# Side-chain replacements in a minibinder against a Methanohalobium cofactor biosynthesis protein

A lysine, with its long hydrocarbon stem and charged tip, projects from a helix of the target, a dinitrogenase iron-molybdenum cofactor biosynthesis protein from Methanohalobium. An 88-residue helical minibinder was modelled against it and the surrounding surface. All structures and binding outcomes here were computed, not measured.

Target sequence: MIIGITAKGKNLDEPLDPRFGRSQYIVLADSESMEFEVFENPGESAPGGAGIKAAQAIVDKDIDALITGNVGPNAFSVLSKANINVYTGASGTIRKAIDDFKAGLLDEPDAPTVKAHNGMNR

Starting binder: HFSPALQISFLQLQRAFLDDDAPTYRAEQRELVPGFTPEERAINKRFIALFVRYALEEGEEIGAMSREEKAARYRALRERVMAEIAAQ

Co-folded model of the target and the binder:
Amino acid sequence: MIIGITAKGKNLDEPLDPRFGRSQYIVLADSESMEFEVFENPGESAPGGAGIKAAQAIVDKDIDALITGNVGPNAFSVLSKANINVYTGASGTIRKAIDDFKAGLLDEPDAPTVKAHNGMNR
Amino acid sequence: HFSPALQISFLQLQRAFLDDDAPTYRAEQRELVPGFTPEERAINKRFIALFVRYALEEGEEIGAMSREEKAARYRALRERVMAEIAAQ
């Protein structure tokens, strides 16, 4: 499946960026082959509405799941209406986040994780 | 041009925006999408991407409308996106 990951760098050994709206990059990875591509997150430079801009870009990429650290309520609503499964609480490298996803170790919240992500579990 | 299942799916998204009800929409899609052909699945994803883009671009304007005005506007967006896809 194709997974989106918010990223601080351009390869799988770079850190995941826990910020959804303001991350610098978004990595698109095939979870089976680990082949990937990267694009700049349009939310990072947005004058306002960074989460909505990032969510729109994700929706346009036709992905199945998004891995990130945190997601705000407006972005979460958009991703949910786009039928994209959101996984939060990831940390470490992008590769570790994909491995954790494949191992079933990441949380899939049914609510946004703004500021209280450690306590908004499910 | 669009199968009955696709037309139902497009209306589910329209309603999700009108009612601001993503959980119901996700449950409805979970029931409907597994029955799609690969072509239907691709069309459904294209519709979602376009509809969401246009709804967000108009979001401040639509947010100020009455419910009846919102319903008419989201219906117009659905029809616009359907026409755009059909022209491809």

Each step was compared with the parent, meaning the best design up to that point. Replacements always refer to the binder.

## Step 1: Y25Q/K45D/E57S

Y25 lay against that lysine, target K81, while K45 formed salt bridges with target D62 and D64, and E57 grazed target Q56. The variant was far inferior by the score and had no reliable pose. An aspartate facing acidic residues could repel them, though losing the aromatic ring may also have mattered.

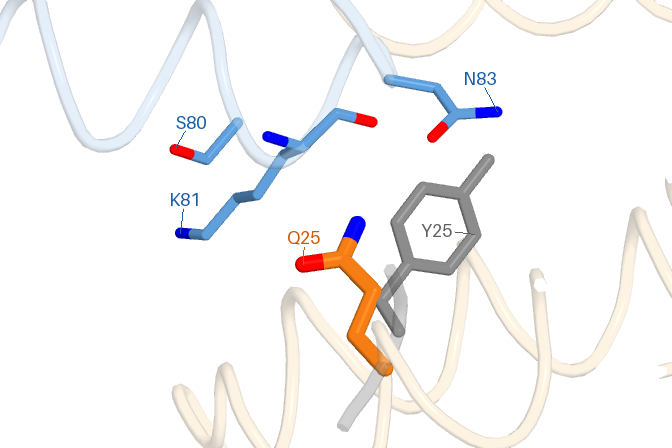
Y25Q laid onto the parent's pose near target S80, K81 and N83, with the old side chain gray, the new one orange and target residues blue. In every panel, a dashed line is a polar contact in that particular model; the text goes by what most predictions agree on, which may be fewer bonds.

## Step 2: A49L/V52E

A49 only brushed target V59 and D60, and V52 rested on V59. The calculation strongly disfavored the pair and could not place the binder with confidence. A carboxylate pressed against valine is a plausible cause, but the leucine was not tested separately.

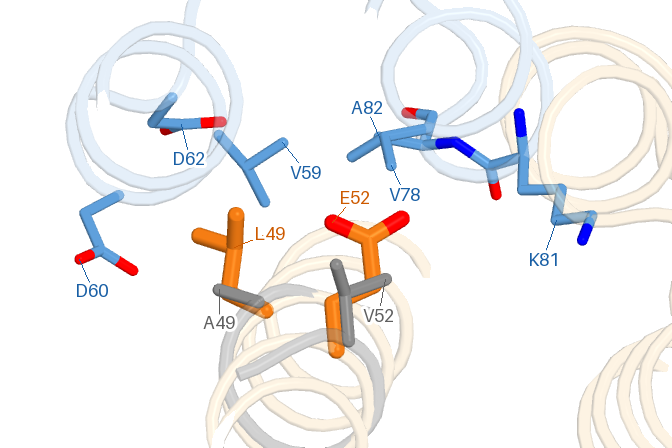
A49L/V52E laid onto the parent's pose near target V59, D60, D62, V78, K81 and A82.

## Step 3: F17H/D20V

Both original residues met target K81, F17 by packing and D20 through a salt bridge. This variant was a poorer predicted binder, with an uncertain pose. Valine cannot pair with a charge and histidine is more polar than phenylalanine, so either may have loosened the hold on the lysine.

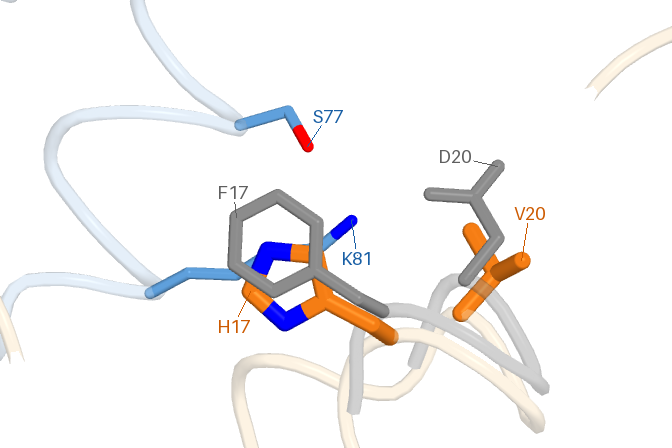
F17H/D20V beside target S77 and K81.

## Step 4: A22L/R26L

A22 sat against target S80 and K81. R26 touched target S80, hydrogen-bonded to N85 and the I84 backbone, and paired with E108. The double replacement underperformed badly in silico, leaving no dependable pose. Leucine cannot make the arginine's polar bonds, and it may also be too bulky for position 22.

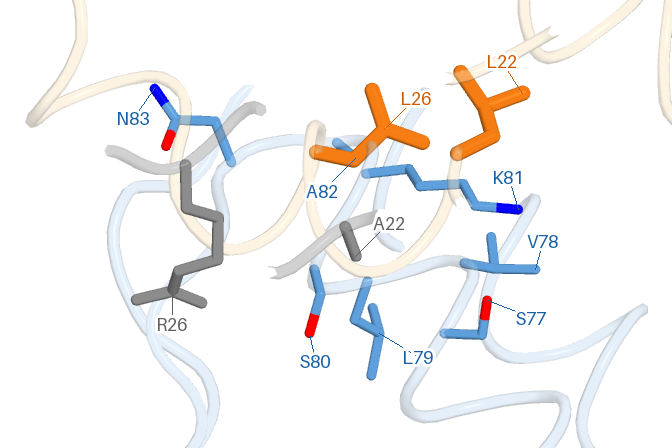
A22L/R26L laid onto the parent's pose along target residues S77 to N83.

## Step 5: A49R

The small A49 scarcely reached target V59 and D60. With arginine there, the design outperformed the parent in silico and took its place. R49 packed against both residues, probably filling space that alanine had left open beside an acidic loop. The gain came even though binder R26 lost its salt bridge to target E108.

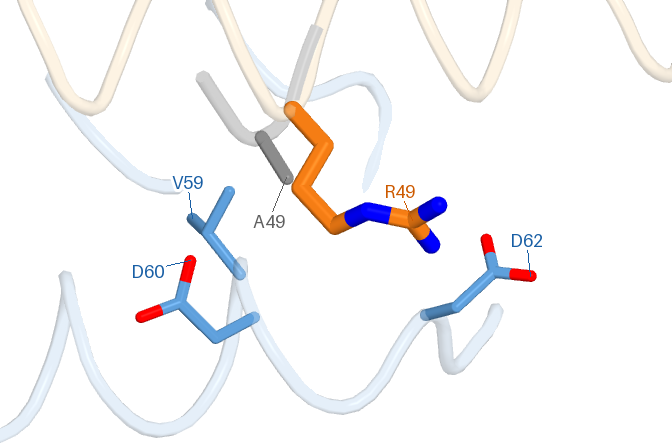
A49R beside target V59, D60 and D62.

## Step 6: Q29D/R49Q

Q29 packed against and hydrogen-bonded to target N83, while R49 covered target V59 and D60. By the model, the variant was much less likely to bind, and its placement was unresolved. The shorter aspartate may have failed to reach N83, although its effect cannot be separated from the loss of arginine.

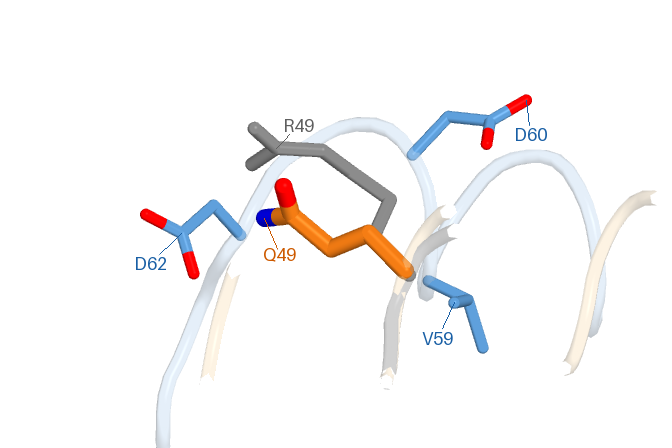
R49Q laid onto the parent's pose near target V59, D60 and D62.

## Step 7: R49I

This replacement removed only the arginine lying on target V59 and D60. The result was about level by the score, so R49 stayed. I49 packed against target D62 instead. Because an uncharged residue did as well, the advantage over alanine may owe more to bulk than to charge.

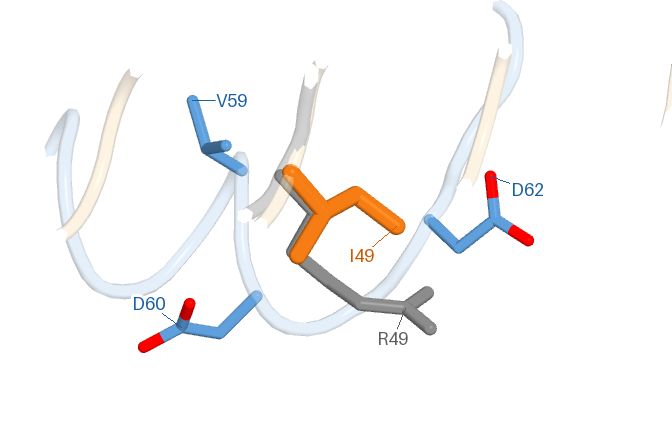
R49I beside target V59, D60 and D62.

## Step 8: I48V/R49M/L56Q

I48 contacted target A82, R49 contacted target V59 and D60, and L56 lay against target I52, Q56 and V78. Together the replacements gave a much poorer predicted binder with no trustworthy pose. Shortening one hydrophobic side chain and making another polar probably eroded the packing of the binder's third helix, but no single cause was isolated.

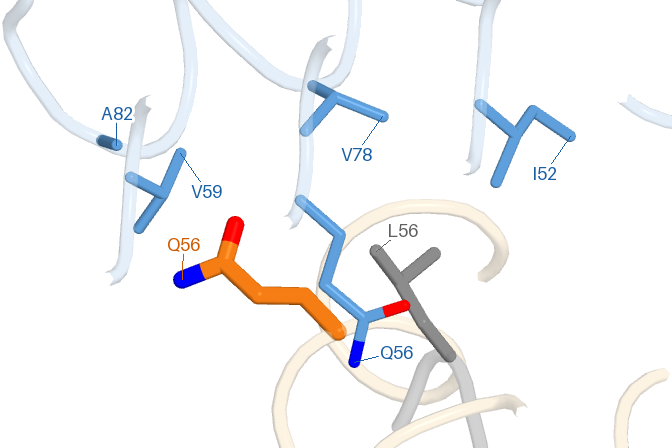
L56Q beside target I52, Q56, V59, V78 and A82.

## Step 9: R41K

R41, in the third helix, had no lasting contact with the target. The calculation neither favored nor disfavored lysine, and the parent was kept. K41 made no steady contact either, and the exchange preserved the charge.

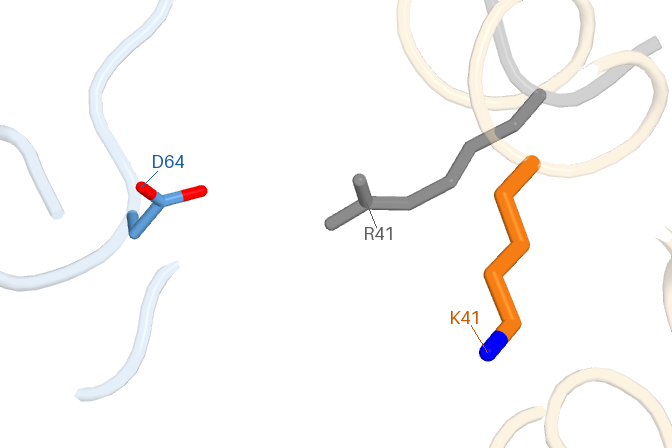
R41K near target D64.

## Step 10: R49H/R53E

R49 leaned on target V59 and D60, and R53 formed a salt bridge with D60. This combination was heavily disfavored by the calculation, which found no convincing pose. Glutamate would turn the attraction to D60 into repulsion, and histidine may have added to the cost.

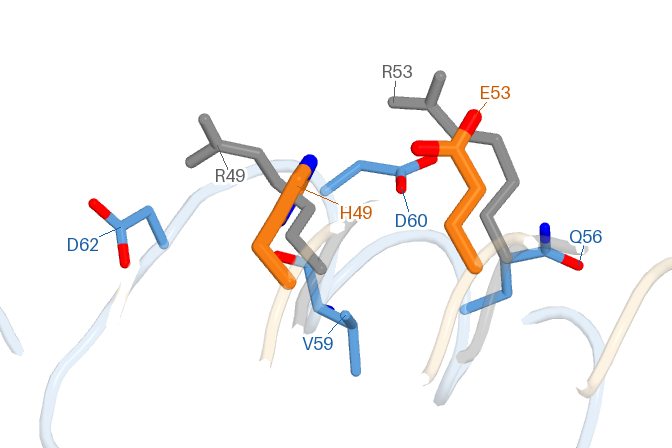
R49H/R53E beside target Q56, V59, D60 and D62.

## Step 11: P23R/Y25F

In the second helix, P23 made no steady target contact and Y25 packed on target K81. The variant was superior by the score and became the parent. F25 kept the contact with K81 and R23 just reached target D110, while binder R49 stopped packing on target D60. Dropping the hydroxyl or adding a positive charge near D110 might have helped, but the credit cannot be divided.

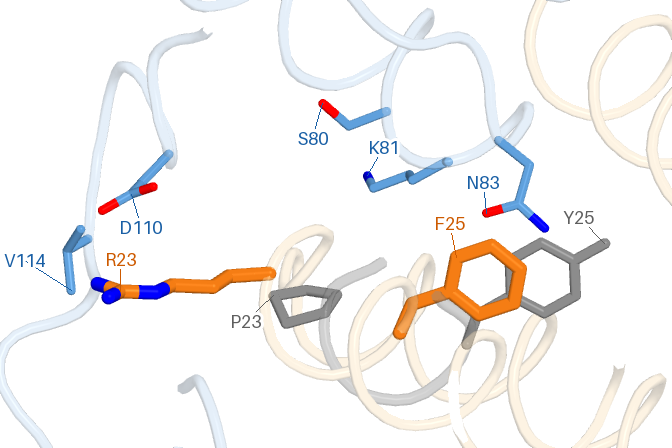
P23R/Y25F near target S80, K81, N83, D110 and V114.

## Step 12: D19A/I48Q

D19 had no regular partner on the target, whereas I48 packed against target A82 and N83. The design became far less likely to bind, by the model. A19 remained out of contact, Q48 hydrogen-bonded to N83, and the pose shifted. Binder R26 and R49 gained bonds to the target backbone, but F17 and A22 left target K81, and R26 lost target N85. The new bonds apparently could not make up for the lost packing.

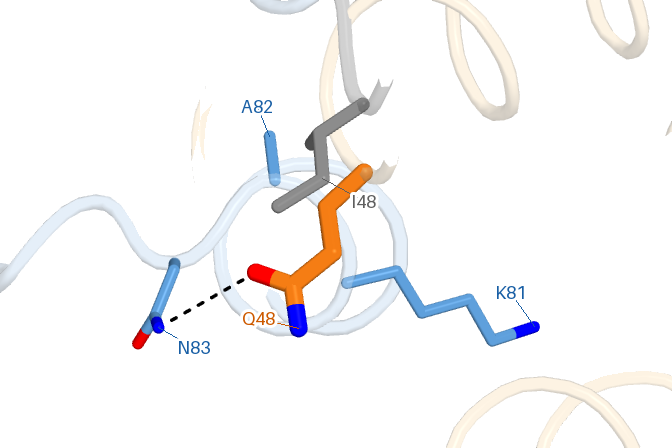
I48Q beside target K81, A82 and N83.

## Step 13: F25V/Q29S

F25 rested on target K81, and Q29 packed and hydrogen-bonded with target N83. The smaller pair proved markedly inferior by the score. V25 and S29 only skimmed those partners, suggesting that both were too short. Binder R30 gained a salt bridge to target E108, but R49 lost one to target D62 and V52 came away from target A82.

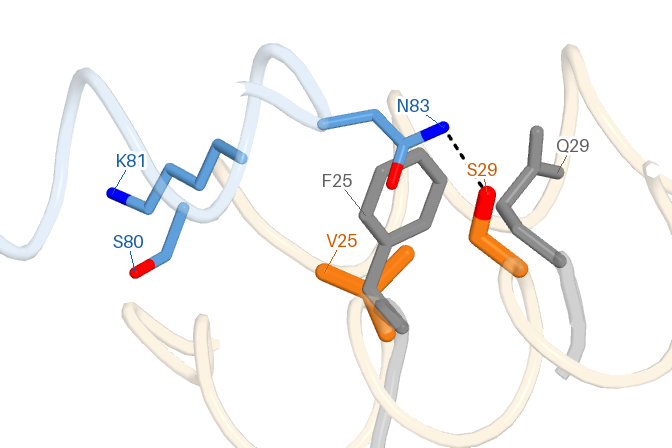
F25V/Q29S beside target S80, K81 and N83.

## Step 14: T24Y

T24, in the second helix, did not consistently touch the target. Tyrosine there underperformed by a wide margin in silico, and no credible pose emerged. The contacts do not explain this, though a large ring might have disturbed the neighboring interface residues.

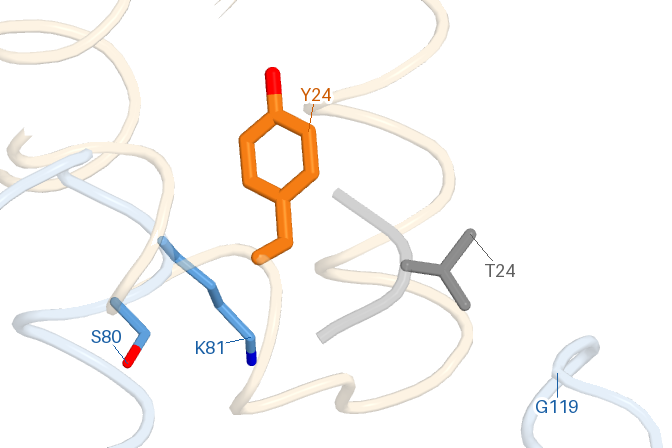
T24Y laid onto the parent's pose near target S80, K81 and G119.

## Step 15: D20Y/R53Q

D20 hydrogen-bonded to target S77 and paired with K81, while R53 paired with target D60. The outcome was a far poorer predicted binder. Y20 packed on S77 and hydrogen-bonded to target N74, and Q53 hydrogen-bonded to D60. Both positions thus stayed in contact, but neutral interactions seem to have been weak substitutes for the salt bridges.

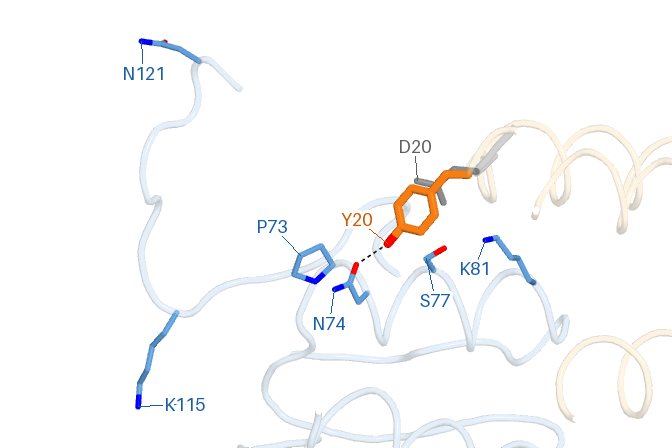
D20Y near target P73, N74, S77, K81, K115 and N121.

## Step 16: L13P/D19E/L50R

L13, in the first helix, packed against target K81, while D19 and L50 had no stable target contacts. The calculation favored this variant, and all three replacements were carried forward. None of the new residues touched the target steadily. Elsewhere, binder F25 gained packing on target S80, K45 a salt bridge to target D62, and R49 a hydrogen bond to the target I63 backbone. The benefit was probably indirect, perhaps a reseating of the helices, and it cannot be assigned to proline, which usually disrupts them.

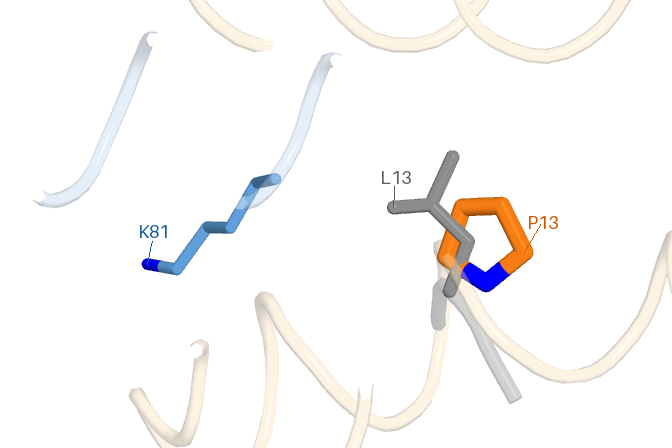
L13P near target K81.

## Step 17: D21L/R23H/F25L

D21 and R23 made glancing contact with target K81 and D110 respectively, and F25 spanned target S80, K81 and N83. The variant fell far below the parent by the score and lacked a well-defined pose. Leucine may not cover the surface that the ring did, though the two lost charges could also have contributed.

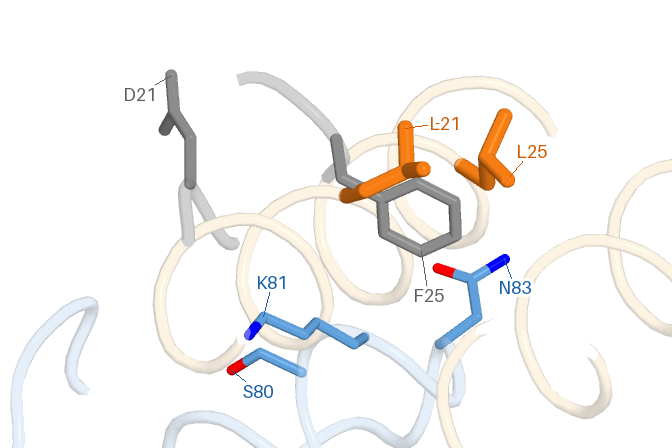
D21L/F25L laid onto the parent's pose near target S80, K81 and N83.

## The resulting design

The best design came from step 16 and carried L13P/D19E/P23R/Y25F/A49R/L50R. It was a far better predicted binder than the start, with a confidently modelled interface.

Final binder: HFSPALQISFLQPQRAFLEDDARTFRAEQRELVPGFTPEERAINKRFIRRFVRYALEEGEEIGAMSREEKAARYRALRERVMAEIAAQ

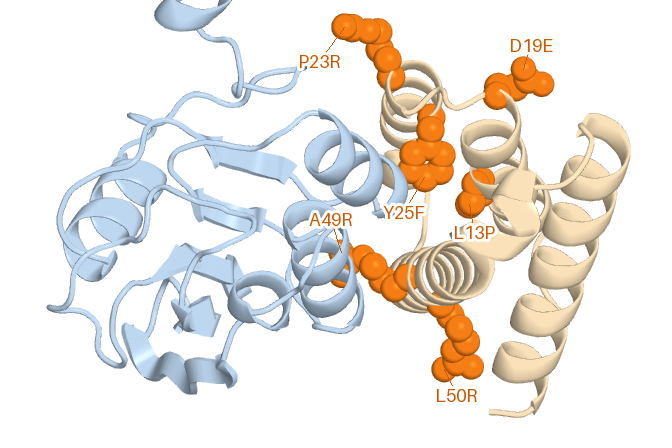
The whole final complex, with the target pale blue, the binder pale orange and side chains that differ from the start as orange spheres.

## What this target wants

The predictions favor enclosing target K81 with an aromatic ring at binder position 25, packing from F17 and the small A22, and a negative charge at position 20. Next to these, long polar side chains suit the target: binder Q29 bonded to N83, and R26 reached N83, N85 and E108.

Along the third helix, the models favor hydrophobic residues at 48, 52 and 56 against target V59, V78 and A82, with binder K45 and R53 meeting target D60, D62 and D64. Position 49 appears to benefit from a side chain larger than alanine. Isoleucine matched arginine when tested, and in the final model R49 both packed and bonded to the backbone of target K61, I63 and A82.

The calculations argue against acids facing the acidic patch, polar residues at the hydrophobic contacts, smaller side chains at 25 and 29, neutral replacements for the salt bridges at 20 and 53, and tyrosine at 24. Only the last of these was tested alone, so the others are inferences from combined replacements.